# Antibody substitutions against a Clostridium helix-turn-helix domain

The target is a helix-turn-helix domain from Clostridium: MNNKFLFEEFKKKNITISKLACECKLAYATCYDILSGKKKNPSISSVHKIASYLNISIDKLMEDGSDEKSCIED

The starting antibody Fv, numbered sequentially along each chain: VH: EVQLVESGGGLVQPGGSLRLSCAASGFTFSSYNMHWVRQAPGKGLEWVSAISSDGSTIYYADSVKGRFTISRDNSKNTLYLQMNSLRAEDTAVYYCARDPYVNFMILFTFDVWGQGTLVTVSS VL: DIQMTQSPSSLSASVGDRVTITCQASQDIGDYLNWYQQKPGKAPKLLIYDATNLETGVPSRFSGSGSGTDFTFTISSLQPEDIATYYCQQDLQESGTFGQGTKVEIK

The two are predicted to dock like this:
Amino acid sequence: MNNKFLFEEFKKKNITISKLACECKLAYATCYDILSGKKKNPSISSVHKIASYLNISIDKLMEDGSDEKSCIED
Amino acid sequence: EVQLVESGGGLVQPGGSLRLSCAASGFTFSSYNMHWVRQAPGKGLEWVSAISSDGSTIYYADSVKGRFTISRDNSKNTLYLQMNSLRAEDTAVYYCARDPYVNFMILFTFDVWGQGTLVTVSS
Amino acid sequence: DIQMTQSPSSLSASVGDRVTITCQASQDIGDYLNWYQQKPGKAPKLLIYDATNLETGVPSRFSGSGSGTDFTFTISSLQPEDIATYYCQQDLQESGTFGQGTKVEIK
């Protein structure tokens, strides 16, 4: 999943993670997991809810386009 | 060798100002989110402020909002903390710390710490 | 805001003892919990990230467990160089709250 693209679109909304969670009817931790990219297998249902709220293409989000990894994976 | 070195601490009167610097070496500073964390003498750790790798996202602890300004100069590999309107409760060792995630989102894991610089706010 | 409560505040144990420190979050933080060691007069050092993952170069006698609100940090066989204060820290919220610390001493 392209977490860089997702987070950039989230930043454009200028909202908190708490607001995103409320609007998507997701737990705060679920939104944090998906935005941070720390967990590799997010629920497809949860990703769809976030993508729909942010008005972004799920197909573009699911492309393997991010080269940036956490330092911990190095 | 990955290294962070703080400087600029000292004795200052209440209401005064200080500017802390943190010089980074041994890694690509411009790729990492950075933090300030402080520790009052004999007390625990308290997170103070964060700045994203490109400087576009900034967070502050409520106790310092409006008085402290975090900044960075990626061309000089340096993190800064401008501290204004200092109070006695700001007396602490100030550490700069690296977020190990080369990530667009600021995360709160601190894998590399500087040695700290002491700020004493006393009349 | 998420509060982190460590127990105990201090402890004294013999070399070779098993040491256990607990950390409780005021709300569910998943596994977003880190453990730091701070030796006297030194900067903190990351030991464990995401509740259970040992940082590179950290001895295997250190371990972490738990998820949600209740977390445990264990030193399987206490060594003299493990004299330090240990901190848990949540990294789920945008403030990175630390526990108050647990001071570990040798009897």
């Amino acid at each position: 999943m392209n977490n860089k693209f997702l987070f950039e679109e989230f930043k454009k909304k200028n909202i908190t993670i708490s607001k995103l969670a409320c609007e998507c009817k997701l737990a705060y931790a679920t939104c944090y997991d998906i935005l941070s990219g720390k967990k590799k297998n997010p629920s497809i249902s949860s990703v769809h809810k976030i993508a729909s709220y942010l008005n972004i293409s799920i197909d573009k989000l699911m492309e393997d386009g991010s080269d940036e990894k956490s330092c911990i994976e190095d | 060798e990955v290294q962070l070195v703080e400087s600029g601490g000292g004795l200052v009167q209440p209401g005064g100002s200080l500017r802390l610097s943190c010089a980074a070496s041994g890694f690509t500073f411009s790729s990492y989110n950075m933090h300030w964390v402080r520790q009052a003498p004999g007390k625990g750790l308290e997170w103070v402020s964060a700045i994203s790798s490109d400087g576009s996202t900034i967070y502050y602890a409520d106790s310092v909002k409006g008085r402290f300004t975090i900044s960075r100069d990626n061309s000089k590999n340096t993190l800064y903390l401008q501290m204004n309107s200092l109070r006695a409760e700001d007396t602490a060792v100030y550490y700069c710390a690296r977020d190990p995630y080369v990530n667009f989102m600021i995360l709160f894991t601190f894998d590399v710490w500087g040695q700290g610089t002491l700020v004493t706010v006393s009349s | 805001d998420i509060q982190m409560t460590q127990s105990p505040s201090s402890l004294s144990a013999s070399v070779g003892d098993r040491v256990t420190i607990t950390c409780q979050a005021s709300q569910d933080i998943g596994d977003y919990l880190n453990w730091y060691q701070q030796k006297p007069g030194k900067a903190p050092k990351l030991l464990i990230y995401d509740a259970t993952n040992l940082e590179t170069g950290v001895p295997s006698r250190f371990s972490g467990s738990g998820s949600g609100t209740d977390f445990t940090f264990t030193i399987s066989s206490l060594q003299p160089e493990d004299i330090a204060t240990y901190y848990c820290q949540q990294d789920l919220q945008e403030s990175g709250t630390f526990g108050q610390g647990t001071k570990v001493e040798i009897k």

All structures and binding effects here are computed predictions that experiments would still have to confirm.

## Heavy-chain P100R/F104Y

Q: Is heavy-chain P100R/F104Y predicted to be harmful or helpful?

A: Very helpful, apparently, and this variant becomes the current lead. In CDR-H3, F104 lay against target N3 and K4. Y104 also reaches F7, L35 and S36, and hydrogen-bonds to the backbone of target L35, S36 and G37. R100 only grazes target I72, where proline rested, and heavy-chain S56 loses its hydrogen bond to target K11. The added hydroxyl is a plausible source of the gain, though neither substitution is tested alone.

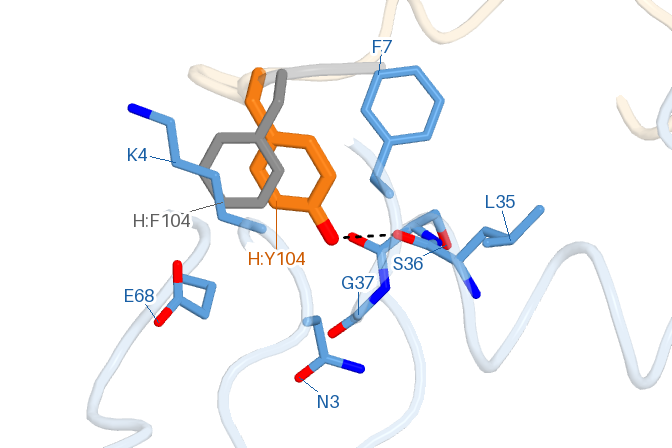
Heavy-chain F104Y, with the old side chain gray, the new one orange, and target residues including F7, L35, S36 and G37 blue. These views use one predicted model apiece and draw its polar contacts as dashes; the text follows the consensus of the predictions, so the two can differ.

## Light-chain D31S/L92F

Q: Quick question: should light-chain D31S/L92F make the antibody bind better?

A: No, it is predicted to bind far worse, and the lead stands. Serine gives up the salt bridge from CDR-L1 D31 to target K39. In CDR-L3, L92 fitted against target Y28, A29 and Y32, while phenylalanine keeps only Y28. The lost charge, a poorly fitting ring or both could be responsible.

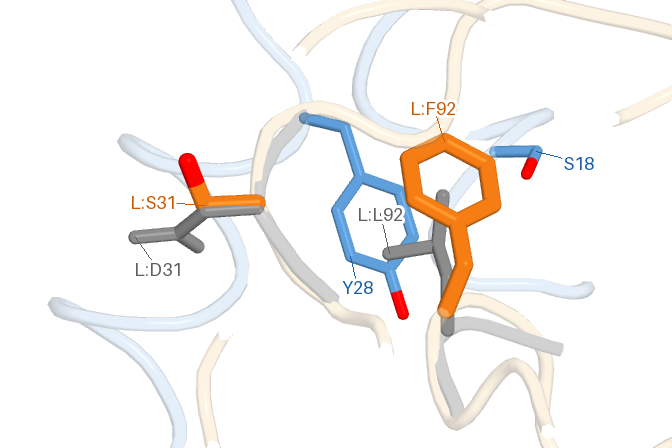
Light-chain D31S/L92F near target S18 and Y28, with the old binder overlaid on the new pose.

## Heavy-chain Y104W and light-chain E55D

Q: What does heavy-chain Y104W with light-chain E55D do to predicted binding?

A: Nothing notable, so the lead is unchanged. Tryptophan covers much the same patch and still hydrogen-bonds to the target L35 backbone, though no longer to S36 or G37. Another large aromatic with a hydrogen-bond donor seems acceptable here. Light-chain position 55, in CDR-L2, makes no lasting contact with either acid.

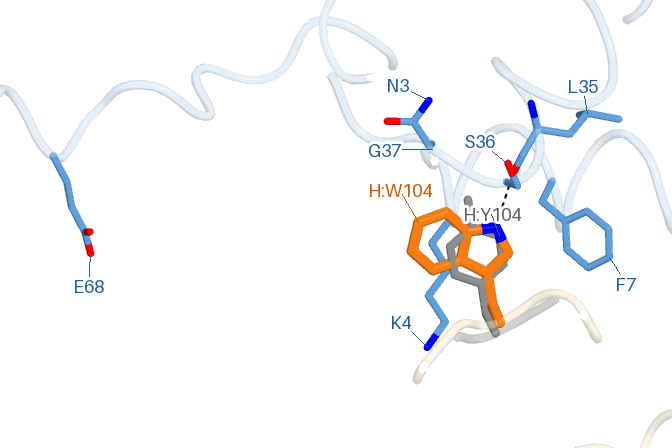
Heavy-chain Y104W beside target N3, K4, F7, L35, S36 and G37.

## Heavy-chain I106R and light-chain L92N

Q: Does the modelled antibody bind better with heavy-chain I106R and light-chain L92N?

A: No, far worse, and both are dropped. CDR-H3 I106 brushed target Y32, and light-chain L92 lay against Y28, A29 and Y32. The variant cannot be placed reliably on the target, so its contacts are unknown. Putting charged and polar groups beside these aromatic rings may remove useful hydrophobic surface.

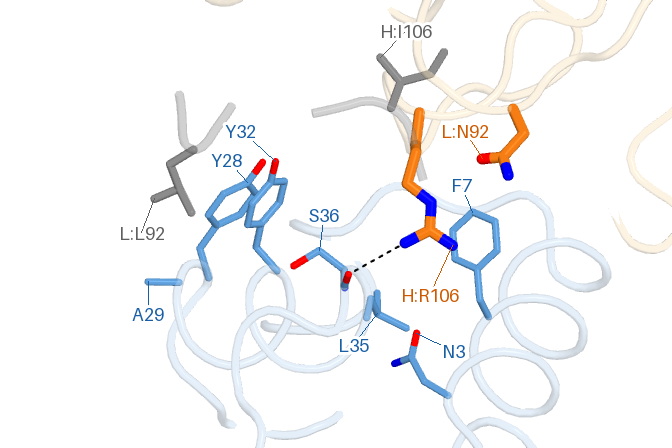
Heavy-chain I106R and light-chain L92N, with target residues including Y28, A29 and Y32.

## Heavy-chain R98L/I106N

Q: Is heavy-chain R98L/I106N harmful or helpful in the prediction?

A: Very harmful, apparently, so the lead stays. Position 98 has no stable target contact before or after, N106 skims target Y32 as isoleucine did, and light-chain E94 gains contact with target I17. These contacts do not explain the drop. R98 sits at the base of CDR-H3, so a disturbed loop shape is one possibility.

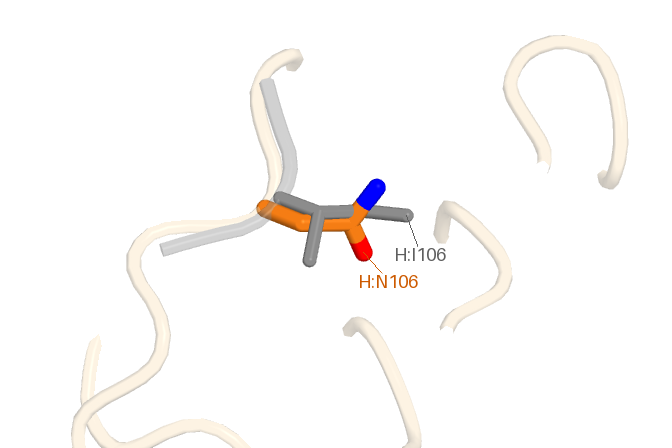
Heavy-chain I106N, with no target residue near enough to draw.

## Heavy-chain G26A and light-chain Y32A

Q: Quick question: should heavy-chain G26A with light-chain Y32A improve binding?

A: No, predicted binding is worse, and neither is kept. Light-chain Y32, in CDR-L1, nestled against target Y32, D33 and K38 and hydrogen-bonded to D33. Alanine has neither ring nor hydroxyl and loses all of this. Heavy-chain T57 also loses its hydrogen bond to target K11. CDR-H1 position 26 engages nothing either way, making the missing tyrosine the likelier cause.

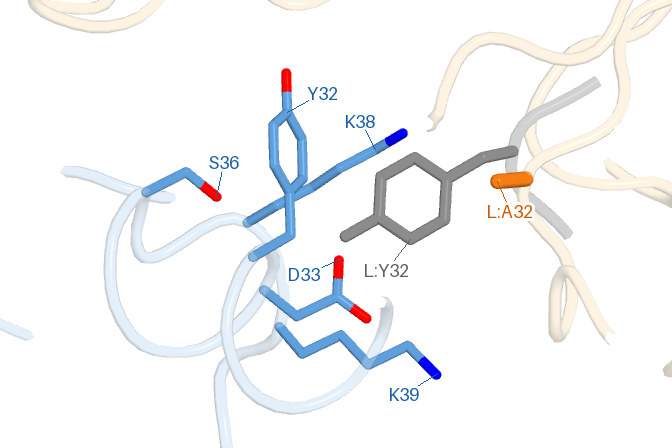
Light-chain Y32A with target Y32, D33, S36, K38 and K39.

## Light-chain G30T

Q: What is light-chain G30T expected to do to binding?

A: It strengthens predicted binding, and the variant becomes the current lead. Glycine at this CDR-L1 position made no persistent contact, while threonine just reaches target A29. So light a touch hardly accounts for the gain. Replacing a flexible glycine may also steady the loop carrying light-chain Y32.

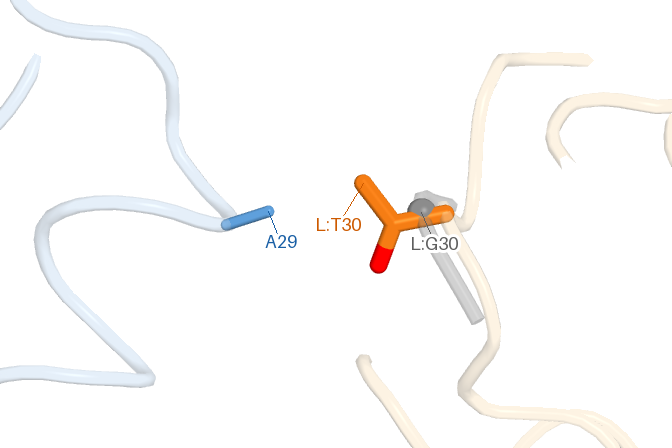
Light-chain G30T beside target A29.

## Heavy-chain T57D/M105V

Q: Is the antibody predicted to bind better with heavy-chain T57D/M105V?

A: No, far worse, and the lead holds. In CDR-H2, D57 turns a hydrogen bond with target K11 into a salt bridge. However, CDR-H3 M105 spanned target F7, Y32, L35 and S36, and valine retains only F7 and S36. Light-chain D91 also loses its backbone hydrogen bond to target Y32. Methionine's long, flexible side chain probably fills this hydrophobic patch in a way that short, branched valine cannot.

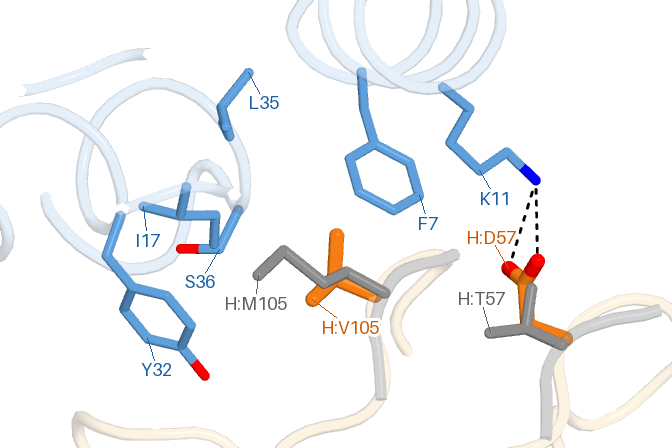
Heavy-chain T57D/M105V with target F7, K11, I17, Y32, L35 and S36.

## Heavy-chain N103T/Y104D

Q: Is heavy-chain N103T/Y104D expected to be harmful or helpful?

A: Harmful, apparently, and it is set aside. CDR-H3 N103 hydrogen-bonded to the target S36 backbone, whereas threonine only grazes that residue. D104 keeps just F7 from tyrosine's patch and brings a negative charge near target E8, which likely repels it. Heavy-chain L107 gains contact with target S36, but heavy-chain T57 loses its bond to K11.

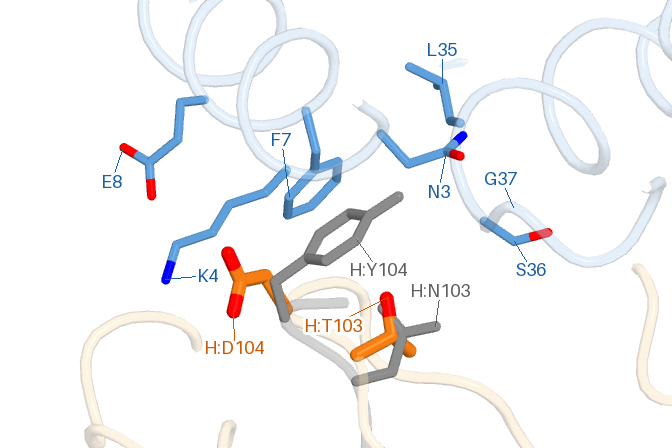
Heavy-chain N103T/Y104D with target residues including F7, E8 and S36.

## Heavy-chain S56G

Q: Quick question: does heavy-chain S56G improve modelled binding?

A: No, it stays about the same, and serine is retained. In the current lead this CDR-H2 residue only brushes target K11, and glycine lets that contact go. The side chain seems to contribute little.

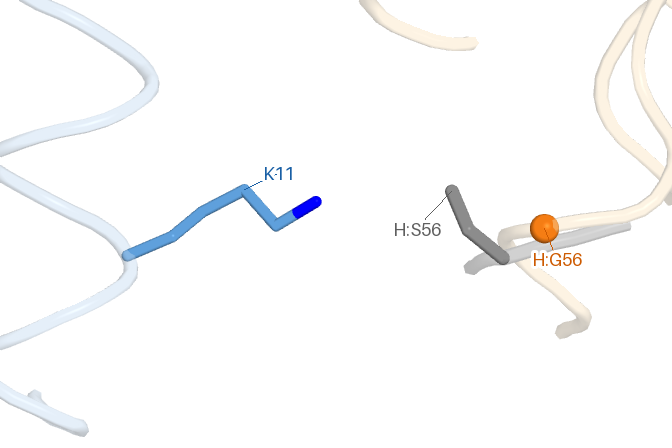
Heavy-chain S56G near target K11.

## Heavy-chain Y104V/L107Q

Q: What does heavy-chain Y104V/L107Q do to computed binding?

A: It weakens it greatly, so the lead remains. Valine touches only target K4 and F7, and its side chain cannot replace tyrosine's hydrogen bonds. Also in CDR-H3, L107 leaned on target Y32, while glutamine meets S36 and K38 instead. Heavy-chain S56 regains its bond to target K11, which apparently cannot offset the lost contacts.

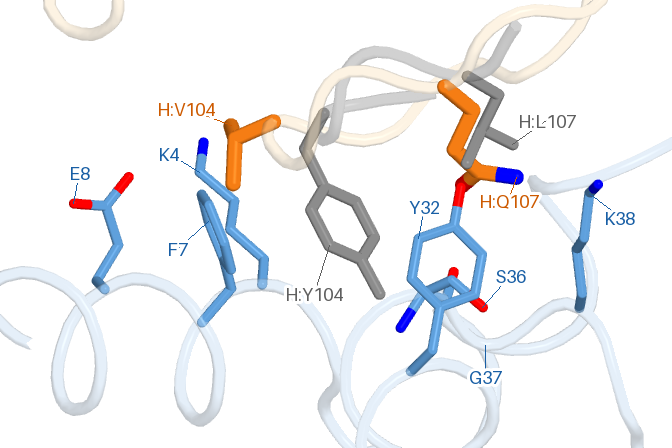
Heavy-chain Y104V/L107Q with target residues including K4, F7, Y32, S36 and K38.

## Heavy-chain N103K and light-chain D50E

Q: Should the antibody bind better with heavy-chain N103K and light-chain D50E?

A: No, the prediction is worse, and neither is carried forward. Heavy-chain K103 hydrogen-bonds to the backbone of target G37 in place of S36. CDR-L2 D50 formed a salt bridge with target K38, but glutamate merely rests against that lysine. The charge is conserved, so the extra length may spoil the geometry, though either substitution could contribute.

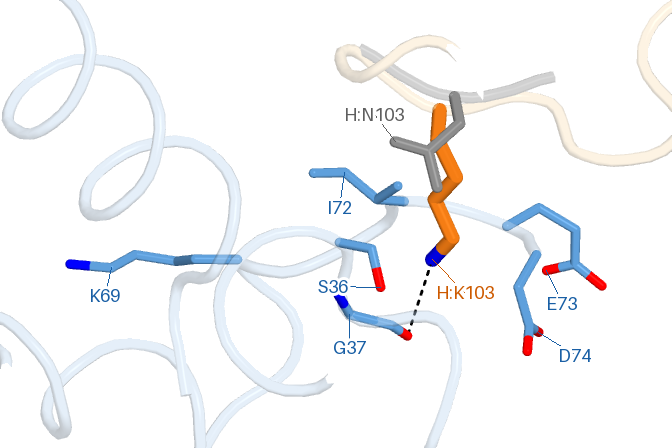
Heavy-chain N103K with target residues including S36 and G37.

## Heavy-chain Y104L and light-chain D50R

Q: Is heavy-chain Y104L with light-chain D50R predicted to harm or help?

A: It appears harmful, and the lead is kept. Leucine contacts target F7 and E8 without tyrosine's hydrogen bonds. Light-chain R50 trades the salt bridge for a hydrogen bond to the target K38 backbone and lies against K39, positive charge beside positive charge. Heavy-chain S56 bonds to target K11, and heavy-chain L107 adds contacts with S36 and K38, seemingly too little to compensate.

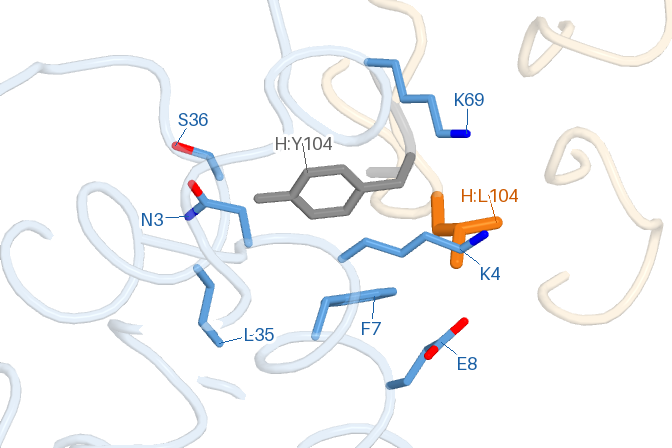
Heavy-chain Y104L with target residues including F7, E8, L35 and S36.

## Heavy-chain Y101N and light-chain D91M

Q: Quick question: should heavy-chain Y101N with light-chain D91M make binding better?

A: No, it is computed to be far worse, and both are discarded. CDR-H3 Y101 lay along target K38, and CDR-L3 D91 made a backbone hydrogen bond to target Y32. The new complex is too uncertain to read contacts from. Removing both a ring and an acid around that lysine may be the problem.

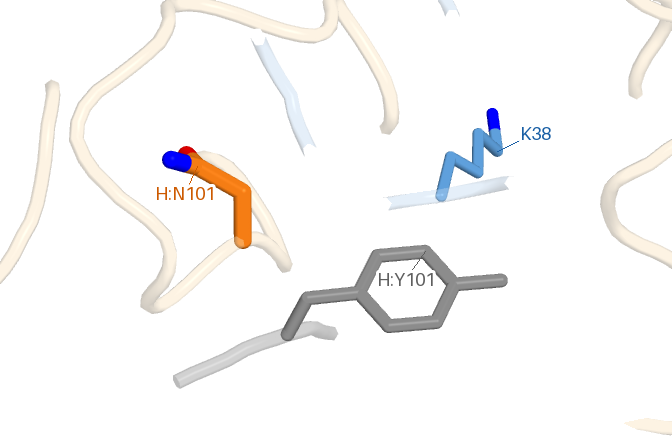
Heavy-chain Y101N near target K38.

## Light-chain S95P

Q: What does light-chain S95P do to predicted binding?

A: Nothing notable, and the lead stays as it is. Neither residue at this CDR-L3 position engages the target. Light-chain D91 loses its backbone hydrogen bond to target Y32, suggesting that proline shifts the loop at little net cost.

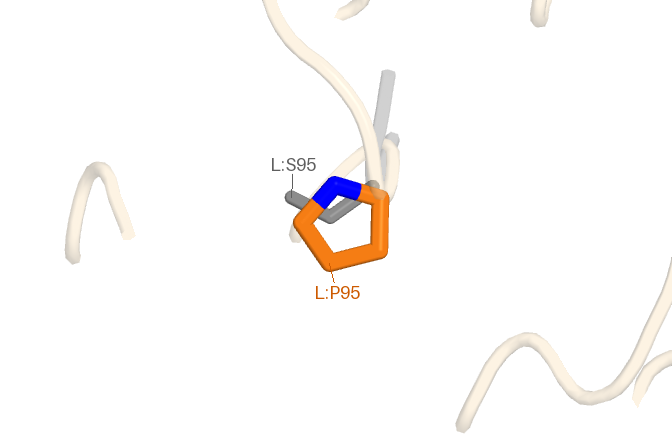
Light-chain S95P, with no target residue within drawing range.

## Light-chain D91F

Q: Does the modelled antibody bind better with light-chain D91F?

A: No, worse, so aspartate stays. Phenylalanine preserves the backbone hydrogen bond to target Y32 and adds contact with K38, but heavy-chain Y104 loses its bond to the target G37 backbone. D91 formed a salt bridge with K38 in the starting design, so an acid may suit this neighborhood better than a hydrophobic group.

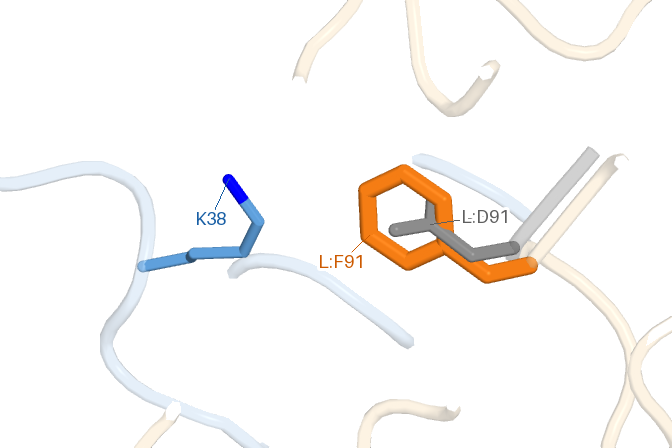
Light-chain D91F beside target K38.

## Light-chain Q93W/S95P

Q: Is light-chain Q93W/S95P predicted to be harmful or helpful?

A: Helpful, apparently, and it becomes the current lead. CDR-L3 Q93 only skimmed target Y28, whereas tryptophan's broad ring settles against it. P95 still makes no contact. Light-chain L92 gains a backbone hydrogen bond to target Y28, and light-chain E94 meets target Y32. Meanwhile, light-chain Y32 lies less closely against target D33, and light-chain D91 loses its backbone bond. Since S95P alone changed little, Q93W probably supplies the gain, perhaps helped by the proline.

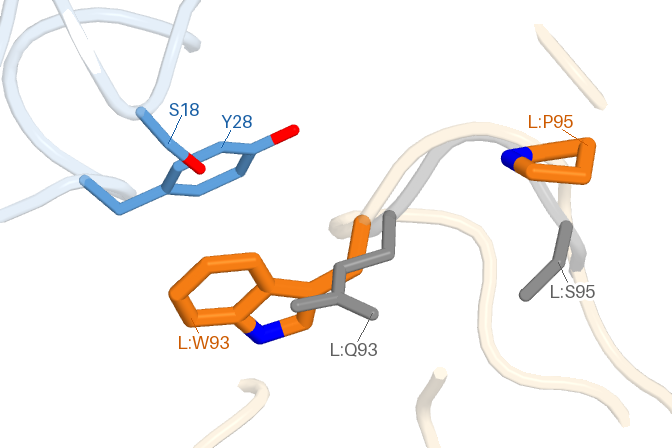
Light-chain Q93W/S95P with target S18 and Y28.

## What this target wants

The best design overall carries heavy-chain P100R/F104Y and light-chain G30T/Q93W/S95P. It has a confidently modelled interface and is predicted to bind far better than the start.

Its sequence is: VH: EVQLVESGGGLVQPGGSLRLSCAASGFTFSSYNMHWVRQAPGKGLEWVSAISSDGSTIYYADSVKGRFTISRDNSKNTLYLQMNSLRAEDTAVYYCARDRYVNYMILFTFDVWGQGTLVTVSS VL: DIQMTQSPSSLSASVGDRVTITCQASQDITDYLNWYQQKPGKAPKLLIYDATNLETGVPSRFSGSGSGTDFTFTISSLQPEDIATYYCQQDLWEPGTFGQGTKVEIK

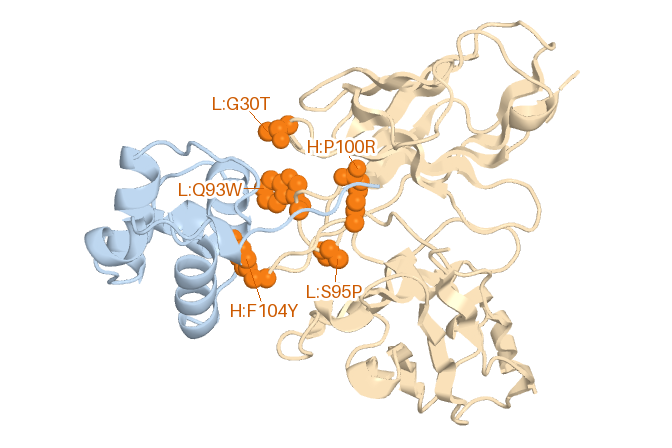
The whole final complex, with the target pale blue, the binder pale orange and side chains that differ from the start as orange spheres.

On the heavy chain, the predictions favor a large aromatic hydrogen-bond donor at 104, tyrosine or tryptophan, covering target N3, K4 and F7 and reaching the backbone around L35. They also favor the long hydrophobic M105 across target F7, Y32, L35 and S36, supported by N103 at the S36 backbone and L107 against Y32.

On the light chain, they favor leucine at 92 and tryptophan at 93 against target Y28, threonine over glycine at 30, tyrosine at 32 to bond with target D33, and aspartate at 50 to pair with target K38.

The predictions argue against small or non-aromatic residues at heavy-chain 104, especially an acid near target E8. They also discourage shortening heavy-chain M105, making heavy-chain I106 or L107 polar, replacing light-chain D91 with a hydrophobic residue, and placing positive charge beside target K38 and K39. Most of these preferences come from paired substitutions, so the share of each position remains an inference.